The target is an NADP-dependent oxidoreductase domain from a bacterium, one of a broad family of enzymes that use NADP(H) as a cofactor. The binder is a 63-residue minibinder made of two helices joined by a flexible, serine-rich loop.

Target sequence: MQYADISGIDKPVSRLIQGTVMLEPDDRDGTFELLDGVFELGCTAFDTAHVYGGGKAERVLGAWVNDRGVRDKVVIVDKGAHPNADRKRVTPFDITADLHDNLARLKSDYVDLFLLHRDDPDVPVGPIVEVLNEHVQAGLIRAFGGSNWSAARVAEANEYAESHGLIGFAASSPNHSLAIPSQMPWAGCISISGPEGQPDRQWYAQAQIPVLFWSSLAGGFFSGRFSRPTTETTTETTDDYFDELVQTCYCTDENFDRLEWAQRTAEQMGLSLPQVALAWVLAEPMNVFALVGCRTPEEFAANAAALDVELPADRPQ

Starting binder sequence: RIMTEEEYQEAQKILSQMLAELNDLYMMSSSGSGSNSSSSEIILEMIRILRSLRRDLREYYER

Predicted starting complex, target first:
């Protein structure tokens, strides 16, 4: 496992971050076994949010951390300011209310990295940065950042913070993967993949702020379960939500060309398909932390091996 | 052809937005393994229907 620092976080952050959206809270023993295995393999960082099962993912993660007594050894990435049916909810009031609810569900005195789950560009960055600084000063969060914020908005927030002697965004968490999404899987999301994301990728490569890429394996598109259809009849319907999401967002001719490159590269290098796809994300000239949705410790171990892979120069952009 | 390109692109945009909104609803209502709850199962069936409709519309328009 490889580690790096995130400003404000007094713990090593693993370059792989374990997602929690796939956790099974009703199978507490199985969930704890997974988290134990991932932690034993060197993962220090765990990504969660209220919208993951309506708080169930946060509750089971918090239960595990408390039961194992490992709060000081893990980095919790949690999120607030998610839209509801009526409002975008990116105001000082909403941010503060959501943070206290996060702490209550986690049963924790603090969050290591608190992300705003979406942006509202109609809200000035000043009040947002100021309220987040209040929460740092109060010891409720160690660092903060934006998920699905444009690079321009992150830059604006950090310019405000610098000119006012405040702490800025320590991290950004957009979508990025070898596959280019044909649409976003959830409302209000931002991807930096493909030609349209190139200016944002350049900005992150220059700025070198930590980037936490969600869906770094494109929801399982690189699992080997997906192939180029002639009529979409072979994998059109599934009983798995994430496979439906992959069909919706990633099954395009461009991505099947990228899949074929990854398959050839995997064969040539003696690697698995997911290892090539993850290594591609990790090879980006940015300060990369990859979110992974491992369902078993064995999957996490296989993903961790991708950290040491050097890909050929002909890799897709 | 009974649909203009502008009408087609707007319909595709609406269907894609509806799919994203249904994905949000599924995420809030499920527990990762809760695909057997009545609400989660209904949402997933709606996702499948809309994805199929979006594909069928594309195939009709692009003939």
């Amino acid at each position: 496992m490889q580690y790096a620092d995130i400003s404000g976080i007094d713990k090593p952050v693993s370059r792989l971050i374990q997602g929690t959206v796939m956790l099974e809270p009703d199978d507490r023993d199985g969930t704890f076994e997974l988290l134990d295995g991932v932690f034993e393999l060197g993962c220090t960082a765990f990504d969660t949010a209220h919208v993951y099962g309506g708080g169930k993912a946060e509750r089971v993660l918090g239960a595990w951390v408390n039961d194992r007594g490992v709060r000081d050894k893990v980095v919790i990435v949690d999120k607030g300011a998610h839209p509801n049916a009526d409002r975008k909810r990116v105001t000082p009031f909403d941010i503060t209310a959501d943070l206290h609810d996060n702490l209550a569900r986690l049963k924790s005195d603090y969050v290591d990295l608190f992300l705003l789950h979406r942006d509202d560009p109609d809200v000035p960055v000043g009040p947002i940065v100021e309220v987040l600084n209040e929460h740092v000063q109060a010891g409720l969060i160690r660092a903060f950042g934006g998920s699905n914020w444009s690079a321009a908005r992150v830059a604006e927030a950090n310019e405000y913070a610098e000119s006012h002697g405040l702490i800025g965004f320590a991290a950004s968490s957009p979508n990025h993967s070898l596959a280019i999404p044909s649409q976003m899987p959830w409302a209000g999301c931002i991807s930096i993949s493909g030609p349209e994301g190139q200016p944002d990728r350049q900005w992150y490569a220059q700025a070198q702020i930590p980037v936490l890429f969600w869906s770094s394996l494109a929801g399982g598109f690189f699992s080997g379960r997906f192939s180029r259809p002639t009529t979409e009849t072979t994998t059109e319907t599934t009983d798995d939500y994430f496979d439906e999401l992959v069909q919706t967002c990633y099954c395009t001719d461009e991505n099947f060309d990228r899949l074929e490159w990854a398959q050839r590269t995997a064969e040539q290098m003696g690697l698995s398909l997911p290892q090539v796809a993850l290594a591609w994300v990790l090879a980006e000239p940015m300060n990369v932390f990859a979110l992974v949705g491992c369902r078993t410790p064995e999957e996490f171990a296989a993903n961790a091996a991708a950290l040491d892979v050097e890909l050929p120069a002909d890799r897709p952009q | 052809r009974i649909m203009t390109e502008e009408e087609y692109q707007e319909a595709q945009k609406i269907l894609s937005q509806m799919l994203a909104e249904l994905n949000d609803l599924y995420m809030m209502s499920s527990s990762g393994s809760g695909s057997n709850s009545s609400s989660s199962e209904i949402i997933l069936e709606m996702i499948r229907i809309l994805r199929s409709l979006r594909r069928d519309l594309r195939e009709y328009y692009e003939r």

The site on the target combined several kinds of surface. Val21, Tyr52, Trp186 and Tyr241 offered nonpolar and aromatic faces. Glu236, Asp239 and Glu244 made one side acidic, and beside them ran a loop rich in threonine. In the starting design, the binder's helix 1 lay near Trp186, Tyr241 and the loop at Gly53 and Gly54. Its helix 2 lay against the acidic side, with arginines at 48, 51, 54 and 55. Every structure and every effect on binding described here is a plausible estimate from a prediction model; nothing was measured.

## Mutant 1: D24S/M28E/R48K/R55N

This mutant changed two residues on helix 1 and two on helix 2 of the starting design. It scored above the parent, and all four mutations were carried forward. Ser24 kept the hydrogen bond to the backbone of the target's Ala187 but lost Asp24's packing on Trp186. Glu28 touched only His82, and lightly, where Met28 had packed on His50 and Val51. Lys48 still packed on Thr237 and Glu244, but its salt bridge moved from Glu244 to Asp239. Asn55 gave up Arg55's salt bridge with Glu236. The whole pose shifted, and the contacts do not explain the predicted gain.

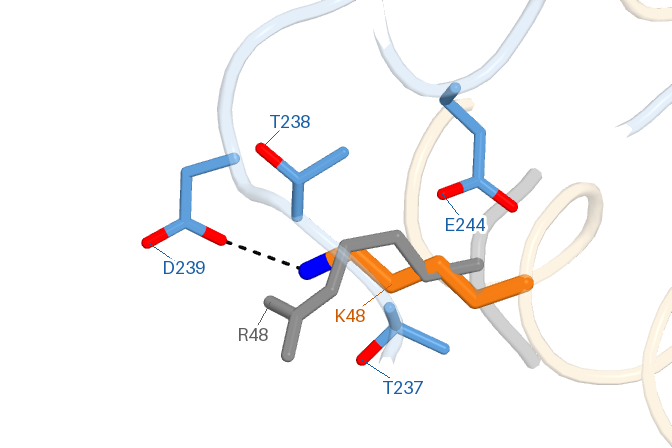
R48K beside the target's Thr237, Thr238, Asp239 and Glu244, with the old side chain in gray, the new one in orange and the target residues in blue. Throughout, dashed lines are the polar contacts of just the one model drawn; the text follows the consensus of the predictions, so the two can differ.

## Mutant 2: S16R/E21L/S24D/K48F

Three mutations fell on helix 1 and one on helix 2. The mutant scored far below the parent, which stayed in place. In the parent, Ser16 hydrogen-bonded to Gln183 through both backbone and side chain, Ser24 held the backbone of Ala187, and Lys48 bridged to Asp239. The model gave no trustworthy placement for the mutant, so the fate of these contacts is unknown. One likely factor is that phenylalanine carries no charge to pair with Asp239, though four mutations came together.

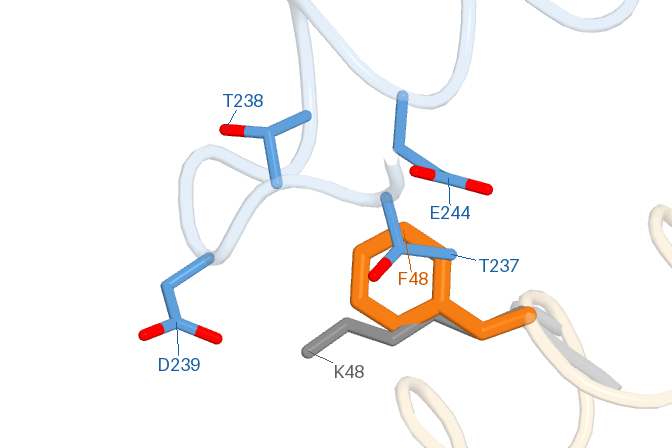
K48F laid onto the earlier design's pose, near the target's Thr237, Thr238, Asp239 and Glu244.

## Mutant 3: L19D/Y26G

Both mutations sat on helix 1, and together they were strongly disfavored by the calculation. The parent was kept. Leu19 had packed on the target's Thr248, and Tyr26 on its Tyr241. No reliable bound pose came back. Aspartate puts a charge where a nonpolar side chain had packed, and glycine has no side chain to meet Tyr241, so a loss of packing is the probable reason. The two effects cannot be separated.

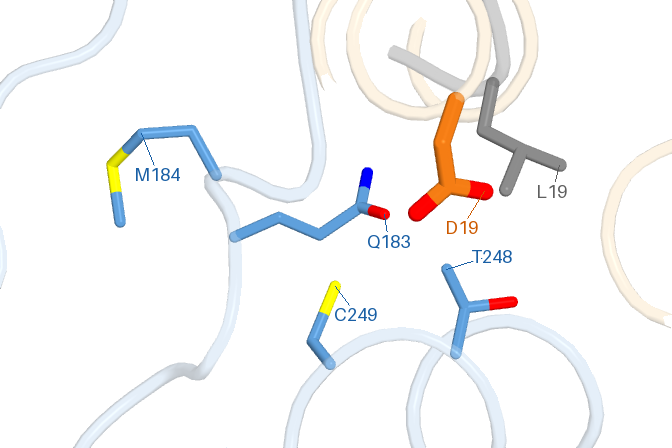
L19D laid onto the earlier design's pose, near the target's Gln183, Met184, Thr248 and Cys249.

## Mutant 4: E28D/R51G

This pair shortened an acid at the end of helix 1 and removed a long side chain from the middle of helix 2. It was computed to be highly unfavorable, and the parent stood. Glu28 had only grazed His82. Arg51 had done much more: it hydrogen-bonded to the backbone of Glu236, formed a salt bridge with Glu244, and packed on Gln247 and Thr248. The mutant's pose was too uncertain to read, but glycine could supply none of those side-chain contacts, which probably mattered.

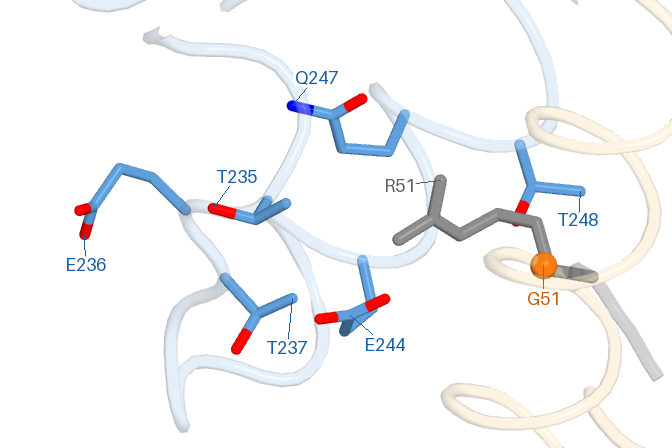
R51G near the target's Thr235, Glu236, Thr237, Glu244, Gln247 and Thr248.

## Mutant 5: N23L/I47N

Here a polar residue on helix 1 became nonpolar, and a nonpolar one on helix 2 became polar. By the score, the mutant was far inferior to the parent, which was retained. Asn23's side chain had hydrogen-bonded to the backbone of Pro185, while its backbone bonded to Tyr241 and the residue packed there too. Ile47 had made only light contact with Tyr241 and Glu244. The mutant's interface could not be modelled with confidence. Leucine cannot form a side-chain hydrogen bond, which may account for part of the loss.

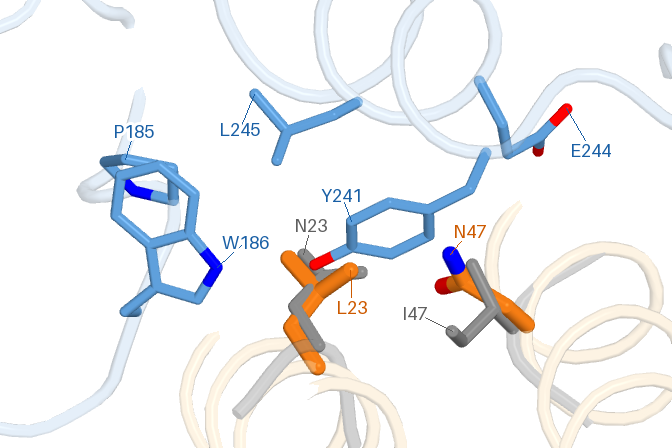
N23L and I47N laid onto the earlier design's pose, near the target's Pro185, Trp186, Tyr241, Glu244 and Leu245.

## Mutant 6: E28K/K48R

This mutant reversed the charge at 28 and restored the starting arginine at 48. It scored below the parent, so Glu28 and Lys48 remained. Lys48 had packed on Thr237 and Glu244 and bridged to Asp239; Glu28 had little contact beyond His82. Arginine keeps the positive charge, so charge alone does not explain the result at 48. With the pose unresolved and two mutations together, the cause stays open.

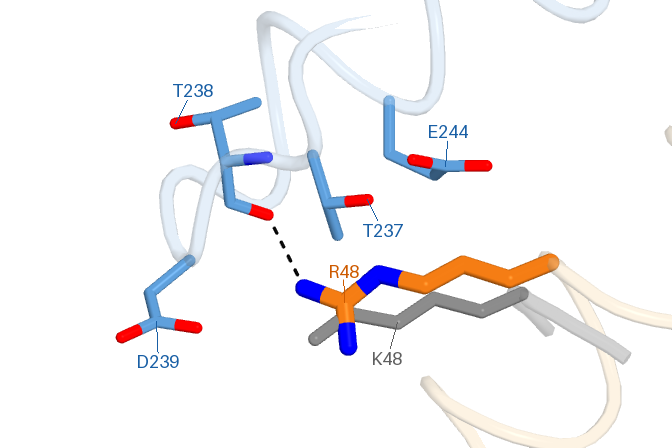
K48R near the target's Thr237, Thr238, Asp239 and Glu244.

## Mutant 7: Y26K/S31P

One mutation replaced the helix 1 tyrosine, and the other put a proline in the loop just after that helix. A large predicted loss followed, and neither was kept. Tyr26 had packed on the target's Tyr241, and Ser31 on its Gly53. The model did not settle on a pose. Lysine brings a charge in place of an aromatic ring facing Tyr241, a plausible but unproven reason; the share due to proline is unknown.

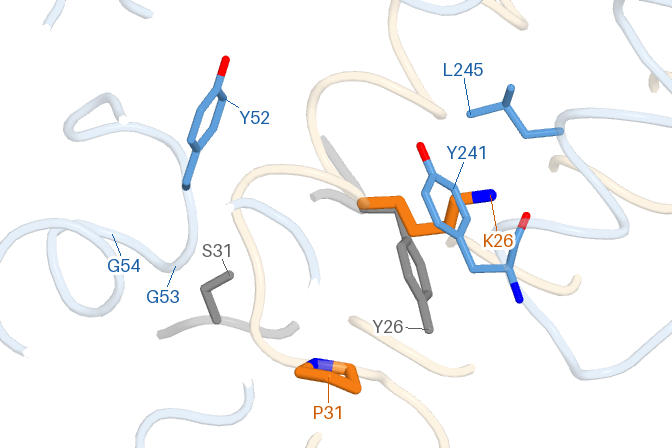
S31P and Y26K laid onto the earlier design's pose, near the target's Tyr52, Gly53, Gly54, Tyr241 and Leu245.

## Mutant 8: L44V/R54K

Both mutations were conservative, and both lay on helix 2. The mutant was disfavored by the calculation, and the parent carried on. Leu44 had packed on Asp239 and Glu244. Arg54 had hydrogen-bonded to Gln183 and to the backbone of Thr248, packing on Thr248 as well. The new contacts could not be read. Lysine keeps the charge but has fewer hydrogen-bonding groups than arginine, which could have weakened this corner; the smaller valine may also have contributed.

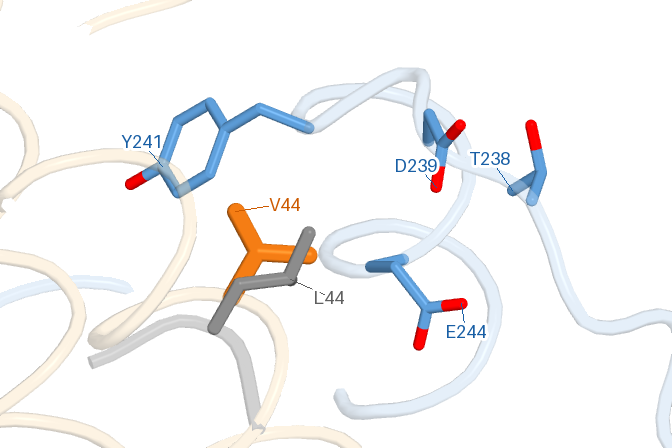
L44V near the target's Thr238, Asp239, Tyr241 and Glu244.

## Mutant 9: N55D/E59R

These mutations lay near the end of helix 2, where neither parent residue had a steady contact with the target. The mutant scored far above the parent and took its place. Asp55 now packed on Thr235. Arg59 packed on Thr231 and Thr234, and hydrogen-bonded to Thr235 and to the backbone of Thr233. Elsewhere, Asn23 gained packing on Leu245, Lys48 on Thr238 and Ser52 on Thr235, while Leu44 lost Glu244. Arginine's length and hydrogen-bonding capacity plausibly suit the threonine loop, but the gain belongs to the pair.

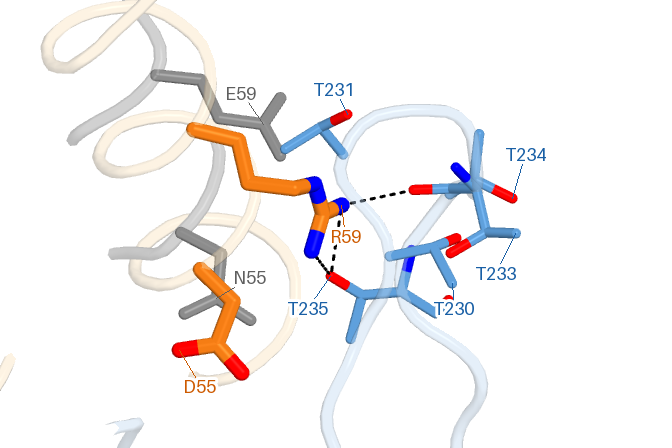
E59R and N55D near the target's Thr230, Thr231, Thr233, Thr234 and Thr235.

## Mutant 10: S31G/S52R

One mutation trimmed the loop, and the other lengthened a side chain on helix 2. The pair was favored by the calculation and became the new parent. Gly31 made only faint contacts with Val21, Met22, Tyr52 and Gly53. Arg52 kept the packing on Thr235 and added packing on, and a hydrogen bond to, Thr237. Backbone hydrogen bonds also formed from Met27 to Gly53 and from Glu28 to Gly54. Arginine's longer polar side chain is a likely contributor, though the two mutations were not tested apart.

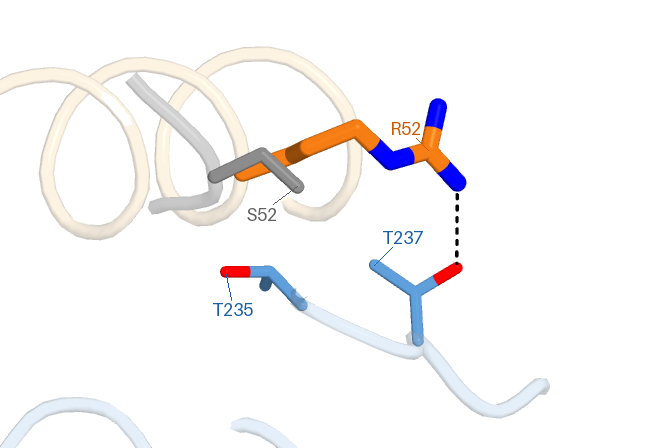
S52R near the target's Thr235 and Thr237.

## Mutant 11: R51F/R52M

Two neighboring arginines on helix 2 became nonpolar. The mutant was inferior by the score, and both arginines stayed. Phe51 still packed on Gln247 and Thr248, and now on Thr235, but it lost the salt bridge with Glu244 and the hydrogen bond to Glu236's backbone. Met52 packed on Thr237 without bonding to it. Asp55 gained hydrogen bonds to Thr235, yet the backbone bonds at Met27 and Glu28 disappeared. The lost charge beside the target's acids probably counted against the pair.

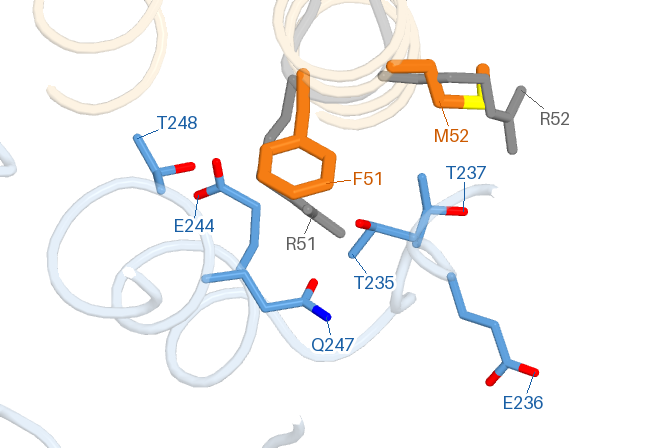
R51F and R52M near the target's Thr235, Glu236, Thr237, Glu244, Gln247 and Thr248.

## Mutant 12: S24D/S35M

This mutant restored the starting aspartate at 24 and put a methionine in the loop. It scored far below the parent and was dropped. Asp24 kept the hydrogen bond to Ala187's backbone and regained packing on Trp186, and Met35 packed on the target's Asp26. The only contact lost was Leu19's packing on Thr248. These contacts do not account for so large a predicted loss.

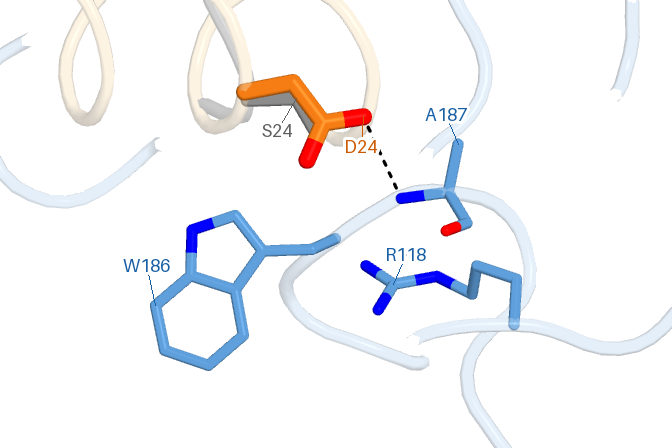
S24D near the target's Arg118, Trp186 and Ala187.

## Mutant 13: Y26V/G31T/G32L/R52S

Four mutations were spread over helix 1, the loop and helix 2. Their combination was computed to be severely unfavorable, and the parent held. Val26 still packed on Tyr241, and Leu32 gained packing on Leu23, Pro25, Tyr52, Gly53 and Ala57. Thr31 barely met Gly53. Ser52 kept only slight contact with Thr235 and Thr237, losing the hydrogen bond, as expected for a shorter side chain. Ile47 also lost Tyr241, and Lys48 lost Thr238. No single mutation can be blamed.

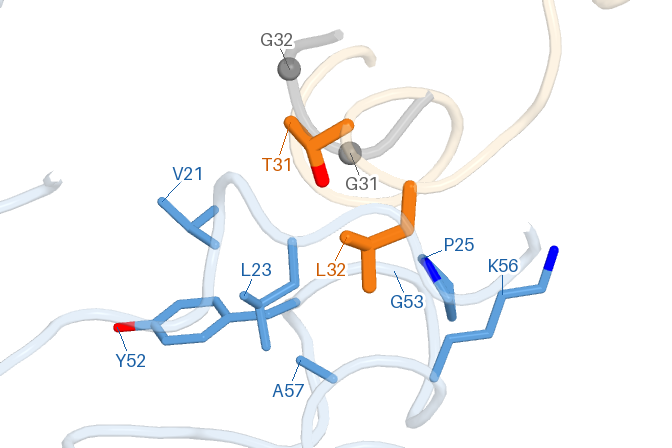
G32L and G31T with the old binder laid onto the new pose, near the target's Val21, Leu23, Pro25, Tyr52, Gly53, Lys56 and Ala57.

## Mutant 14: G31L/R59T

A larger nonpolar residue entered the loop, and a shorter polar one replaced Arg59. The result was a predicted loss, and the parent was unchanged. Leu31 packed on Val21, Pro25, Tyr52, Lys56 and Ala57, and Ser33 gained a hydrogen bond to Glu24. Thr59, however, had no steady contact in place of Arg59's hydrogen bond to Thr235. Arg52 lost Thr237, and Asp56 lost its hydrogen bond to Thr235. Threonine is probably too short to replace Arg59, and the added loop packing did not make up the difference.

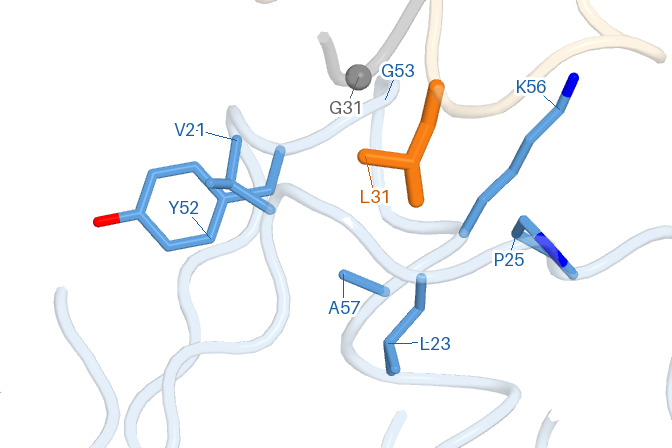
G31L near the target's Val21, Leu23, Pro25, Tyr52, Gly53, Lys56 and Ala57.

## Mutant 15: S24A/D55E

One mutation removed a hydroxyl from helix 1, and the other lengthened an acid on helix 2. The mutant fell far below the parent in score, and neither mutation was adopted. Ala24 lost the hydrogen bond to Ala187's backbone, since its side chain has no polar group. Glu55 packed on Thr234 and Thr235 and gained hydrogen bonds to Thr235, but Arg52 lost its packing there and Asp56 its hydrogen bond. More contacts at 55 did not bring a better score.

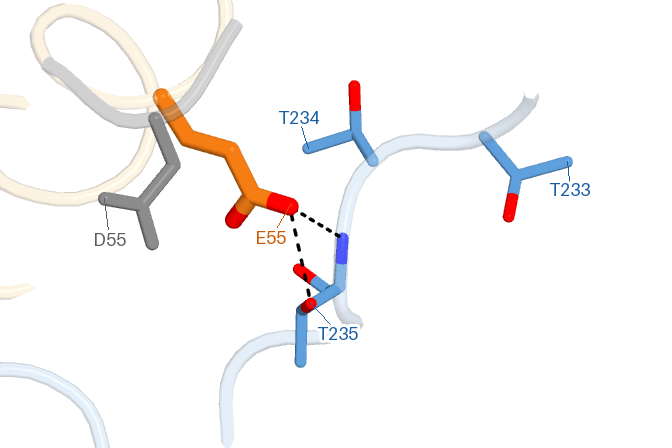
D55E near the target's Thr233, Thr234 and Thr235.

## Mutant 16: Y26W/R54I

This pair enlarged the aromatic residue at 26 and made 54 nonpolar. It was heavily disfavored by the calculation, so Tyr26 and Arg54 stayed. Trp26 still packed on Tyr241. Ile54 had no steady target contact, giving up the hydrogen bonds to Gln183 and Thr248's backbone, which its nonpolar side chain cannot form. That is the clearer likely cause, though tryptophan's part was not isolated.

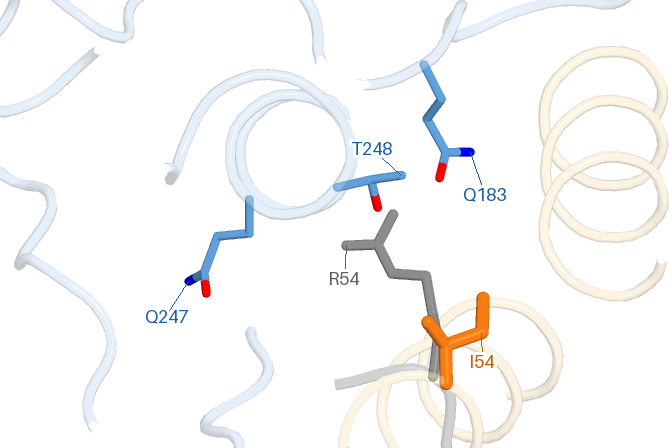
R54I near the target's Gln183, Gln247 and Thr248.

## Mutant 17: N23D/R54I

The same isoleucine was paired with an acid at 23. The score again dropped far below the parent's. Asn23 had bonded to Pro185's backbone and Tyr241 and packed on Tyr241 and Leu245; Arg54 had held Gln183 and Thr248. No dependable pose emerged. Losing arginine's polar contacts is a likely factor, as before, while the effect of aspartate alone remains unknown.

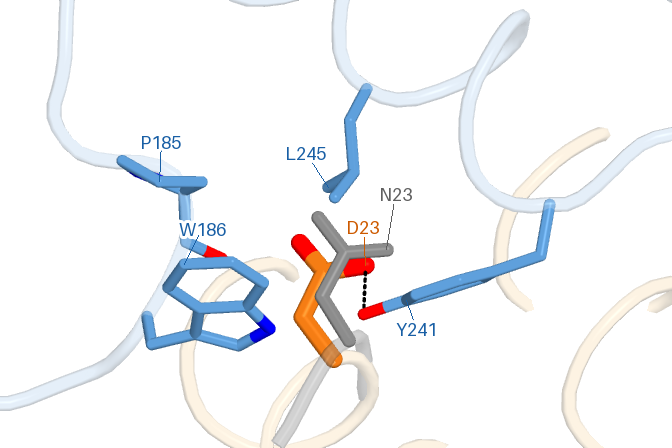
N23D near the target's Pro185, Trp186, Tyr241 and Leu245.

## The final design

The best design overall was the S31G/S52R mutant, which was computed to be far better than the starting design. Relative to the start it carried D24S, M28E, S31G, R48K, S52R, R55D and E59R.

Final binder sequence: RIMTEEEYQEAQKILSQMLAELNSLYMESSGGSGSNSSSSEIILEMIKILRRLRDDLRRYYER

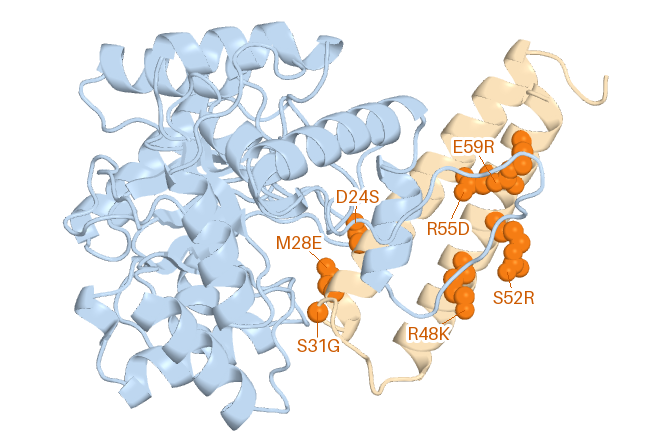
The whole final complex, with the target in pale blue, the binder in pale orange and the side chains that differ from the start as orange spheres.

## What this target wants from a binder

The predictions favor a helix 1 that keeps Asn23 for Pro185 and Tyr241, a small polar serine at 24 for Ala187's backbone, and tyrosine at 26 against Tyr241. Every replacement tried at these three positions after the first mutant came in a losing combination, even when contacts survived. Leu19, packing on Thr248, also looks worth keeping, though only aspartate was tried there.

On helix 2, they favor positive side chains facing the target's acids and polar groups: Lys48 for Asp239, Arg51 for Glu236 and Glu244, and Arg54 for Gln183 and Thr248. Arg54 has the steadiest support, since lysine and isoleucine both appeared only in losing mutants. Farther along, long arginines at 52 and 59 suit the threonine-rich loop, with a short acid at 55.

The predictions argue against nonpolar side chains at 51 and 54, and against short ones at 52 and 59. They also favor glycine at 31 over proline, threonine or leucine. Extra contacts are no guarantee: Asp24, Glu55 and Leu31 each gained some in mutants that scored worse. Because mutations were always tested in groups, each of these preferences is a lead to test singly, not a settled rule.